Designing a minibinder against a Limosilactobacillus MerR family transcriptional regulator

Target sequence, which may be one domain of the regulator: MESLTQRFRRLFVNSNLRISMTELAKETGVSPRQIRYWERKGYIHSDQDAENANHRFGLVTVCRVITIKYFLDQGYTLAKAVEHEQQHRLTMKIFRQFLADRIENIQQVDSSSGEVDLGPLDDDPTQEVCALIKDGQTSIHLRPRRQ

Starting binder, 94 residues: GKEEMHRFLRRIVDEGVREIKRKYPNVSSSSIQVVLAFILYFLFYEEGEDILDEVARNLGLNFGEFVDKYMSVPWEVILDTLNTVFRLIKEFRQ

Predicted structure:
């Protein structure tokens, strides 16, 4: 039986973490003609070597194809599936920006509890904001800032 | 732009390697780079993918080797690296 690592290596045979049109189609169940159509419409993008003209797809694009296919399988039209994928991606961008902007430190207390430092409160910078995770709950608190 | 974001993330990788290597001299620089690349991919997604691809290419790693390297890093190093990335993001944005 092929290991998980061997299966992933087969998918990304090129050393730049990219896969071919054929591999993308096989793993997602989206035909190469559909993938080319989506690319033509601007729904997804590929890297194309001008000398080679081979379509290569990175992880972000693979995830987009999977997500669009998920909505198609739920009965949406292609246009609606693309719209839902885009909205999901835009929402996740806001979440990622919050994480990058506000988290200053994560301290693990045990396997299911910890503290997250969120930095100064903008309305009162003498206070710092922290989140405590304990017993499956998260609470948010203010602490006097040492600076 | 896209090129400015790439330089920002590249700077985080370079400084992160130096800081983590200093604290954990027995952990290879390549392993630290792999951890940094995964963290930046998680936080920045599309822009982080470019860094992930660059690190894999520069180290000559396919996907399986990349994952194996990440999985070999002790959790304490991963957590310290994550917290270092959060700090460097704020430091380099100033």
């Amino acid at each position: 039986m092929e290991s998980l690592t061997q299966r992933f290596r087969r998918l990304f045979v090129n050393s730049n973490l990219r896969i071919s049109m054929t591999e993308l189609a096989k793993e997602t169940g989206v035909s190469p003609r559909q993938i080319r159509y989506w690319e033509r419409k601007g729904y997804i993008h590929s890297d194309q070597d001008a000398e080679n003209a081979n379509h290569r797809f990175g992880l972000v694009t693979v995830c987009r194809v999977i997500t669009i296919k998920y909505f198609l399988d739920q009965g949406y039209t292609l246009a609606k599936a693309v719209e839902h994928e885009q909205q999901h991606r835009l929402t996740m961008k806001i979440f990622r920006q919050f994480l990058a902007d506000r988290i200053e430190n994560i301290q693990q207390v045990d396997s299911s509890s910890g503290e997250v430092d969120l930095g100064p409160l903008d309305d009162d910078p003498t206070q710092e904001v922290c989140a405590l995770i304990k017993d499956g709950q998260t609470s948010i608190h203010l602490r006097p800032r040492r600076q | 732009g896209k090129e400015e974001m790439h330089r920002f993330l590249r700077r985080i990788v370079d400084e992160g390697v130096r800081e983590i290597k200093r604290k954990y001299p027995n952990v290879s620089s390549s392993s630290i780079q792999v951890v940094l690349a995964f963290i930046l991919y998680f936080l920045f997604y599309e822009e982080g993918e470019d860094i992930l691809d660059e690190v894999a290419r520069n180290l000559g790693l396919n996907f399986g080797e990349f994952v194996d390297k990440y999985m070999s890093v002790p959790w304490e190093v991963i957590l310290d690296t994550l917290n270092t990335v959060f700090r460097l993001i704020k430091e380099f944005r100033q």

The site on the target includes helical residues F8, R9, L59, V60, R64 and R96, a loop running from F12 to R18, and a stretch from L99 to Q108 that passes from helix into strand. It mixes hydrophobic side chains with charged groups and accessible backbone. The binder meets it with helices 2 to 5 and their connecting loops. Every structure and binding outcome here comes from computation, and nothing has been measured. Each design makes one replacement in the best design so far, initially the starting binder.

1. Problem: R93, in binder helix 5, forms a salt bridge with target D101. Indicate whether R93→Q is predicted to raise, lower or preserve binding. Solution: It is predicted to preserve it. Neutral Q93 only grazes D101, which suggests that the salt bridge contributes little overall. R93 stays.

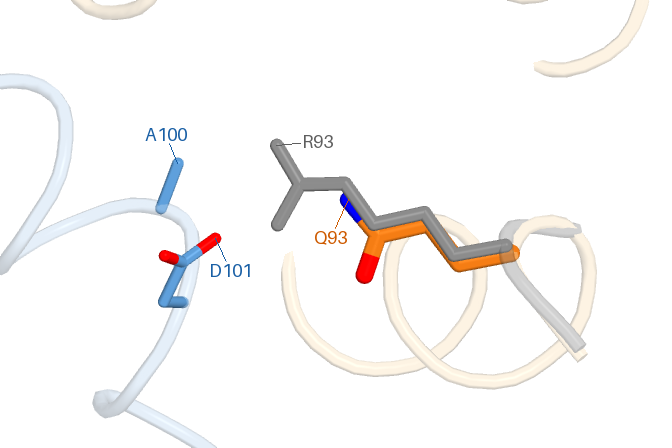
R93→Q beside target A100 and D101, with the old side chain in gray, the new one in orange and target residues in blue. In every panel, a dashed line is a polar contact in that particular model; the discussion ignores those that don't recur across predictions.

2. Problem: E49, in binder helix 3, rests against target G58 and V60 and hydrogen-bonds to the backbone of L59 and V60. Does E49→R make this a better binder in the prediction? Solution: No, a worse one, and the replacement is dropped. The model gives no reliable placement for R49. Arginine cannot accept hydrogen bonds as a carboxylate does, and its long, positive side chain probably offers little in exchange on this hydrophobic patch.

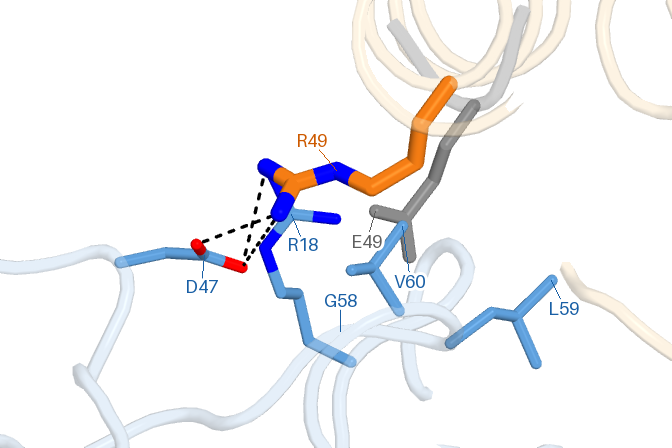
E49→R with target R18, D47, G58, L59 and V60.

3. Problem: D53, in binder helix 3, makes a salt bridge with target R18. Should I expect D53→R to boost binding? Solution: No, expect no change. R53 lies against target N16, L17 and R18, bringing two positive charges close together. The added packing may offset the repulsion, or this position may simply matter little. D53 stays.

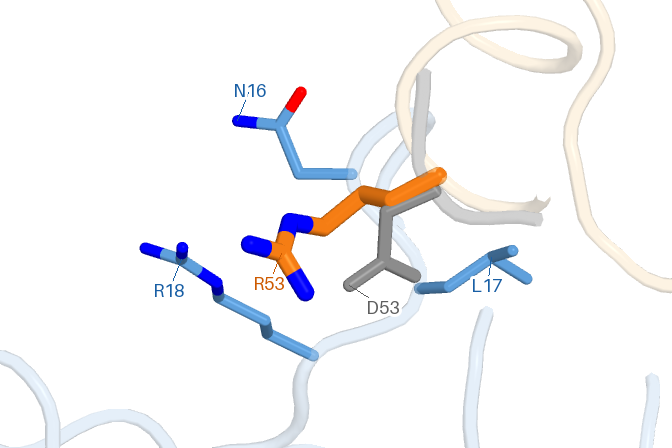
D53→R with target N16, L17 and R18.

4. Problem: Binder E49 contacts target G58 and V60 and bonds to the backbone of L59 and V60. Relative to the best design so far, would E49→F be expected to raise or lower binding? Solution: Neither; it would likely leave binding unchanged. F49 settles against target L17, G58, L59 and V60. Its ring plausibly makes up for the lost hydrogen bonds with hydrophobic contact, as arginine apparently cannot. With no gain, E49 stays.

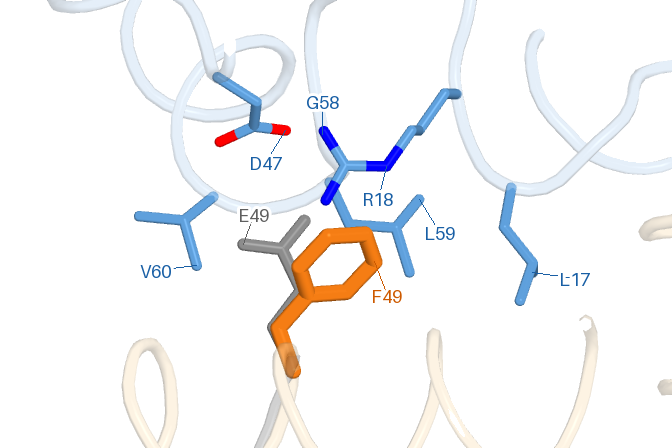
E49→F with target L17, R18, D47, G58, L59 and V60.

5. Problem: D53→N removes the binder's charge from the salt bridge with target R18. Claim: this variant and the best design so far are predicted to bind about equally. True or false? Solution: True, about equally. N53 merely brushes target L17, while elsewhere binder W75 gains packing against target Q108. Since both neutral and positive side chains are tolerated, the bridge to R18 seems dispensable. The replacement is not kept.

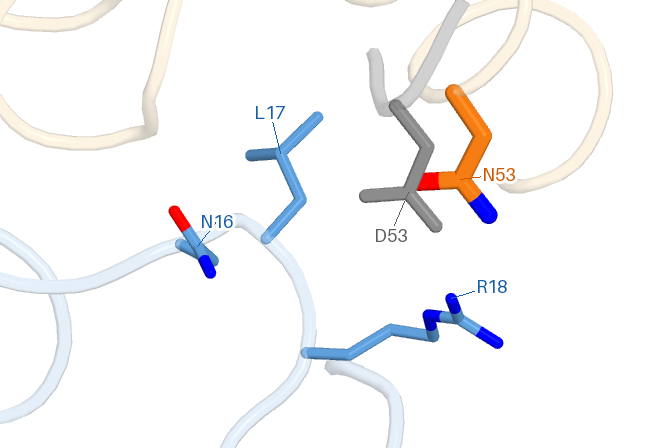
D53→N with target N16, L17 and R18.

6. Problem: Y45, in the binder loop between helices 2 and 3, leans on target V60 and R96. Indicate whether Y45→L raises, lowers or preserves predicted binding. Solution: It lowers it, so Y45 stays. The position of L45 is uncertain in the model. A flat aromatic ring can lie against both a valine and an arginine, and the shorter, branched leucine probably cannot cover the same surface.

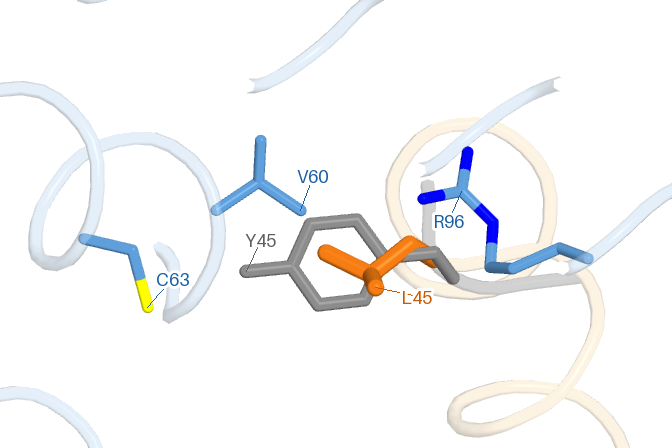
Y45→L with target V60, C63 and R96.

7. Problem: D53→E lengthens the binder side chain that pairs with target R18. Does it make the modelled binder a better one? Solution: No, it is no different. E53 keeps the salt bridge and also packs against R18. Negative, neutral and positive residues all fare alike here, pointing to a permissive position. D53 stays.

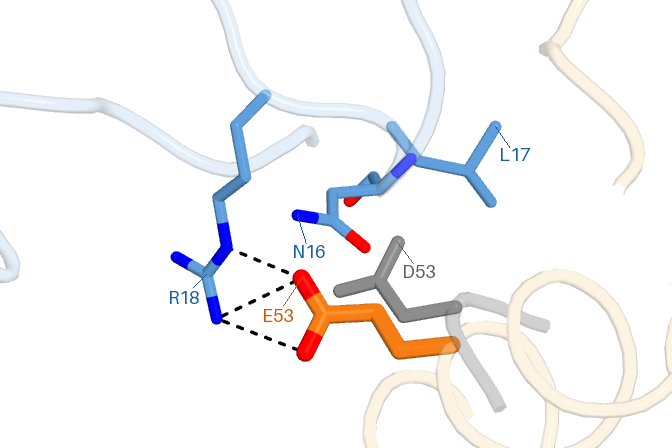
D53→E with target N16, L17 and R18.

8. Problem: R57, in binder helix 3, makes only slight contact with target N16. Should I expect R57→N to boost binding? Solution: No, expect no change. N57 is just as marginally in touch with N16, so the replacement probably has little to lose or gain. It is not carried forward.

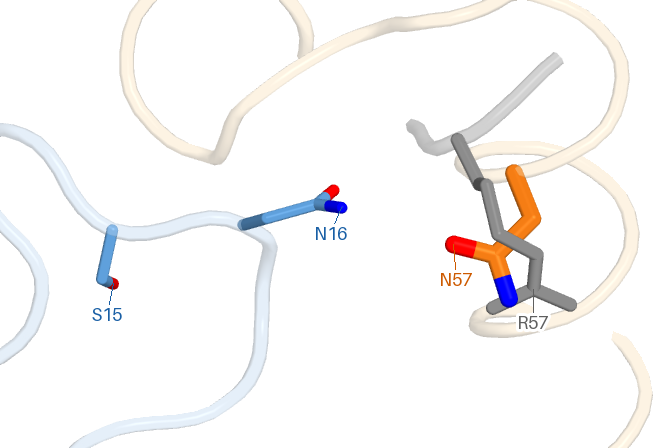
R57→N with target S15 and N16.

9. Problem: N83, in binder helix 5, packs against target N105 and hydrogen-bonds to it and to the backbone of I106. Relative to the best design so far, would N83→A be expected to raise or lower binding? Solution: Lower it, most likely. The prediction leaves the placement of A83 unsettled. An amide can both donate and accept hydrogen bonds, which suits the edge of a strand, whereas a methyl group does neither. Losing those bonds is the probable cost, and N83 stays.

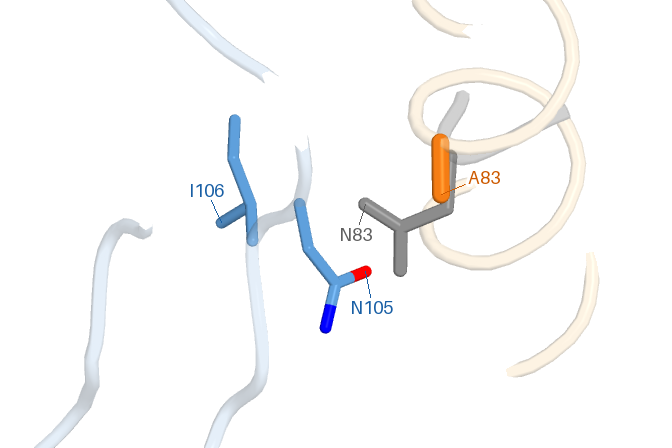
N83→A with target N105 and I106.

10. Problem: L79, in binder helix 5, just reaches target I106. Claim: the L79→N variant and the best design so far have about equal predicted binding. True or false? Solution: True. N79 also skims I106. The contact seems too light for the switch from hydrophobic to polar to matter, and L79 stays.

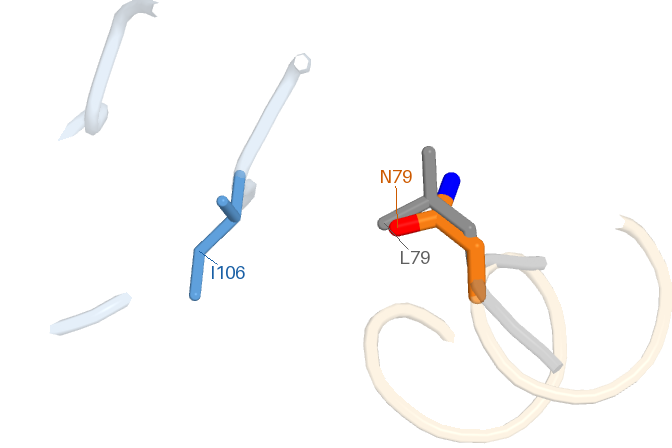
L79→N with target I106.

11. Problem: F86, in binder helix 5, sits against target I103, E104 and I106. Indicate whether F86→R is predicted to raise, lower or preserve binding. Solution: It is predicted to lower it sharply, and F86 stays. No dependable arrangement emerges for R86. The phenyl ring suits the two isoleucines, and putting a charge against them probably disrupts a hydrophobic anchor, even with acidic E104 nearby.

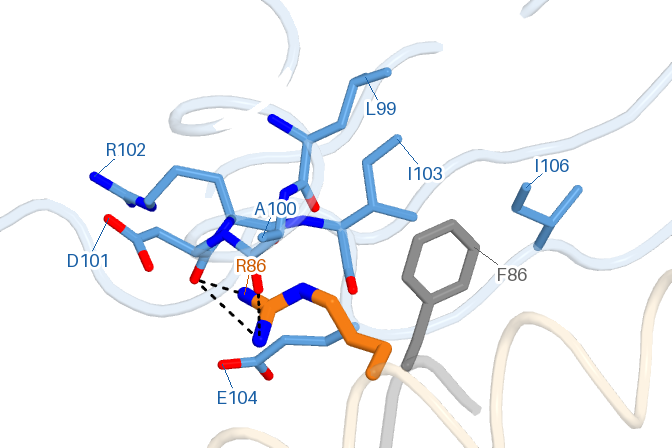
F86→R with target L99, A100, D101, R102, I103, E104 and I106.

12. Problem: M71, in binder helix 4, has no consistent contact with the target. Does M71→E make this a better binder in the prediction? Solution: Yes, a far better one, and it becomes the best design so far. E71 has no consistent target contact either, and binder K90 loses its packing against target D101, so the contacts do not explain the gain. One possibility is longer-range attraction to target R9, which already pairs with nearby binder D68.

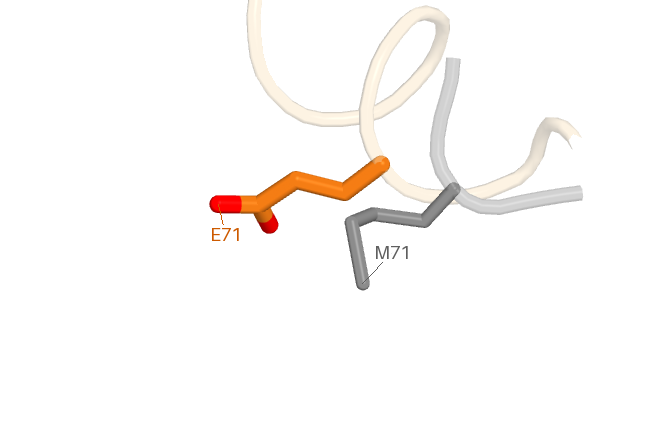
M71→E, with no target residue near enough to be drawn.

13. Problem: In the design now carrying E71, L61 lies in the binder loop before helix 4 and lightly touches target N14, S15 and N16. Should I expect L61→R to boost binding? Solution: No, expect a decline. R61 still grazes S15 and N16, but binder F63 loses its packing against target L59. The replacement may shift the loop and unseat that nearby ring. L61 stays.

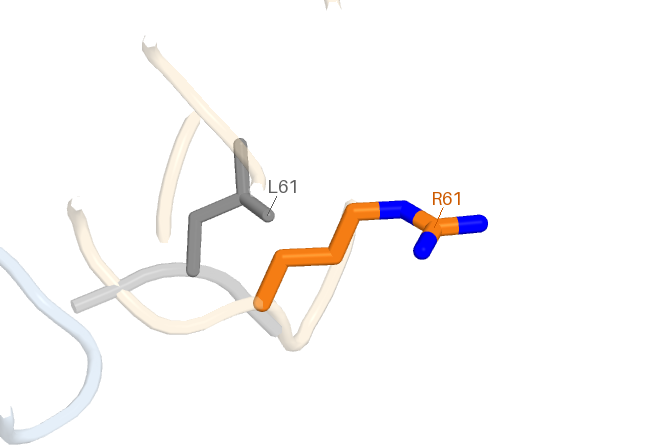
L61→R, with no target residue close enough to appear.

14. Problem: Y41, in binder helix 2, makes glancing contact with target L59 and V60. Relative to the best design so far, would Y41→F be expected to raise or lower binding? Solution: Raise it, most likely, and by a large margin. F41 now packs against both L59 and V60. Removing the hydroxyl probably lets the ring settle onto these hydrophobic side chains without burying a polar group. F41 joins E71 in the best design so far.

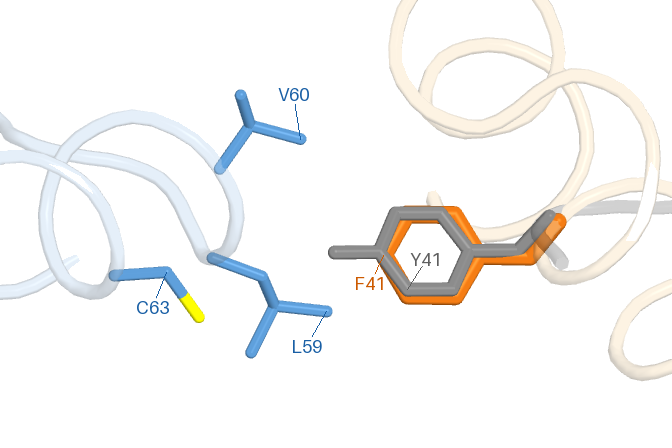
Y41→F with target L59, V60 and C63.

15. Problem: E46, in binder helix 3, forms a salt bridge with target R64. Claim: the E46→T variant and the best design so far are predicted to bind about equally. True or false? Solution: False; the variant is predicted to bind far worse. T46 loses the bridge and scarcely reaches target V60. Threonine appears to lack the length and charge needed for R64, and its branched side chain may also suit the helix less well. E46 stays.

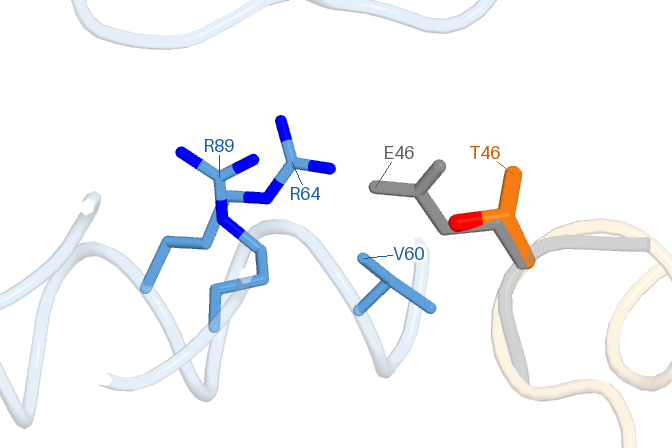
E46→T with target V60, R64 and R89.

The best design overall carries M71→E and Y41→F. It is predicted to bind far better than the starting binder, with a confidently modelled interface. In this complex E71 does form a salt bridge with target R9, which supports an electrostatic reason for its benefit, although that contact is not consistently present when the replacement is first made.

Final binder: GKEEMHRFLRRIVDEGVREIKRKYPNVSSSSIQVVLAFILFFLFYEEGEDILDEVARNLGLNFGEFVDKYESVPWEVILDTLNTVFRLIKEFRQ

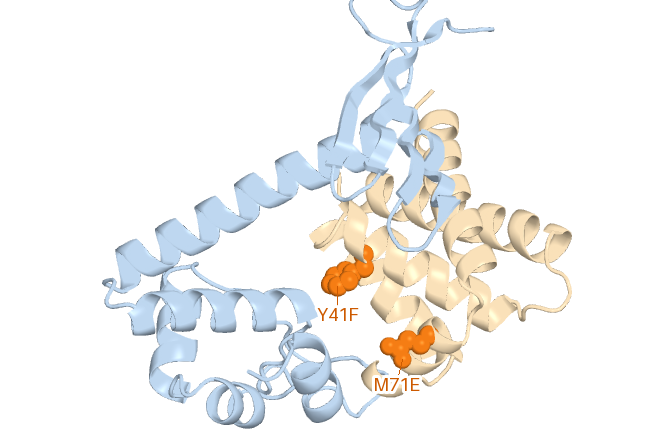
The whole final complex, with the target in pale blue, the binder in pale orange and the side chains that differ from the start as orange spheres.

The predictions favor aromatic rings on this target's hydrophobic patches: binder F41 on target L59 and V60, Y45 on V60 and R96, and F86 on I103 and I106. They also favor well-placed polar partners, namely binder E46 for target R64, N83 for N105 and the I106 backbone, and E71 near R9. Binder position 49 accepts either glutamate for backbone hydrogen bonds or phenylalanine for packing. Binder F42, F63 and K90 also contact the target in the final model, but their importance is untested.

Binder positions 53, 57, 79 and 93 tolerate the replacements tried, so a modelled salt bridge does not by itself mark an essential residue. The predictions argue against arginine at binder positions 49, 61 and especially 86, against keeping the hydroxyl at 41, and against shortening Y45, E46 or N83 to side chains that cannot reproduce their contacts.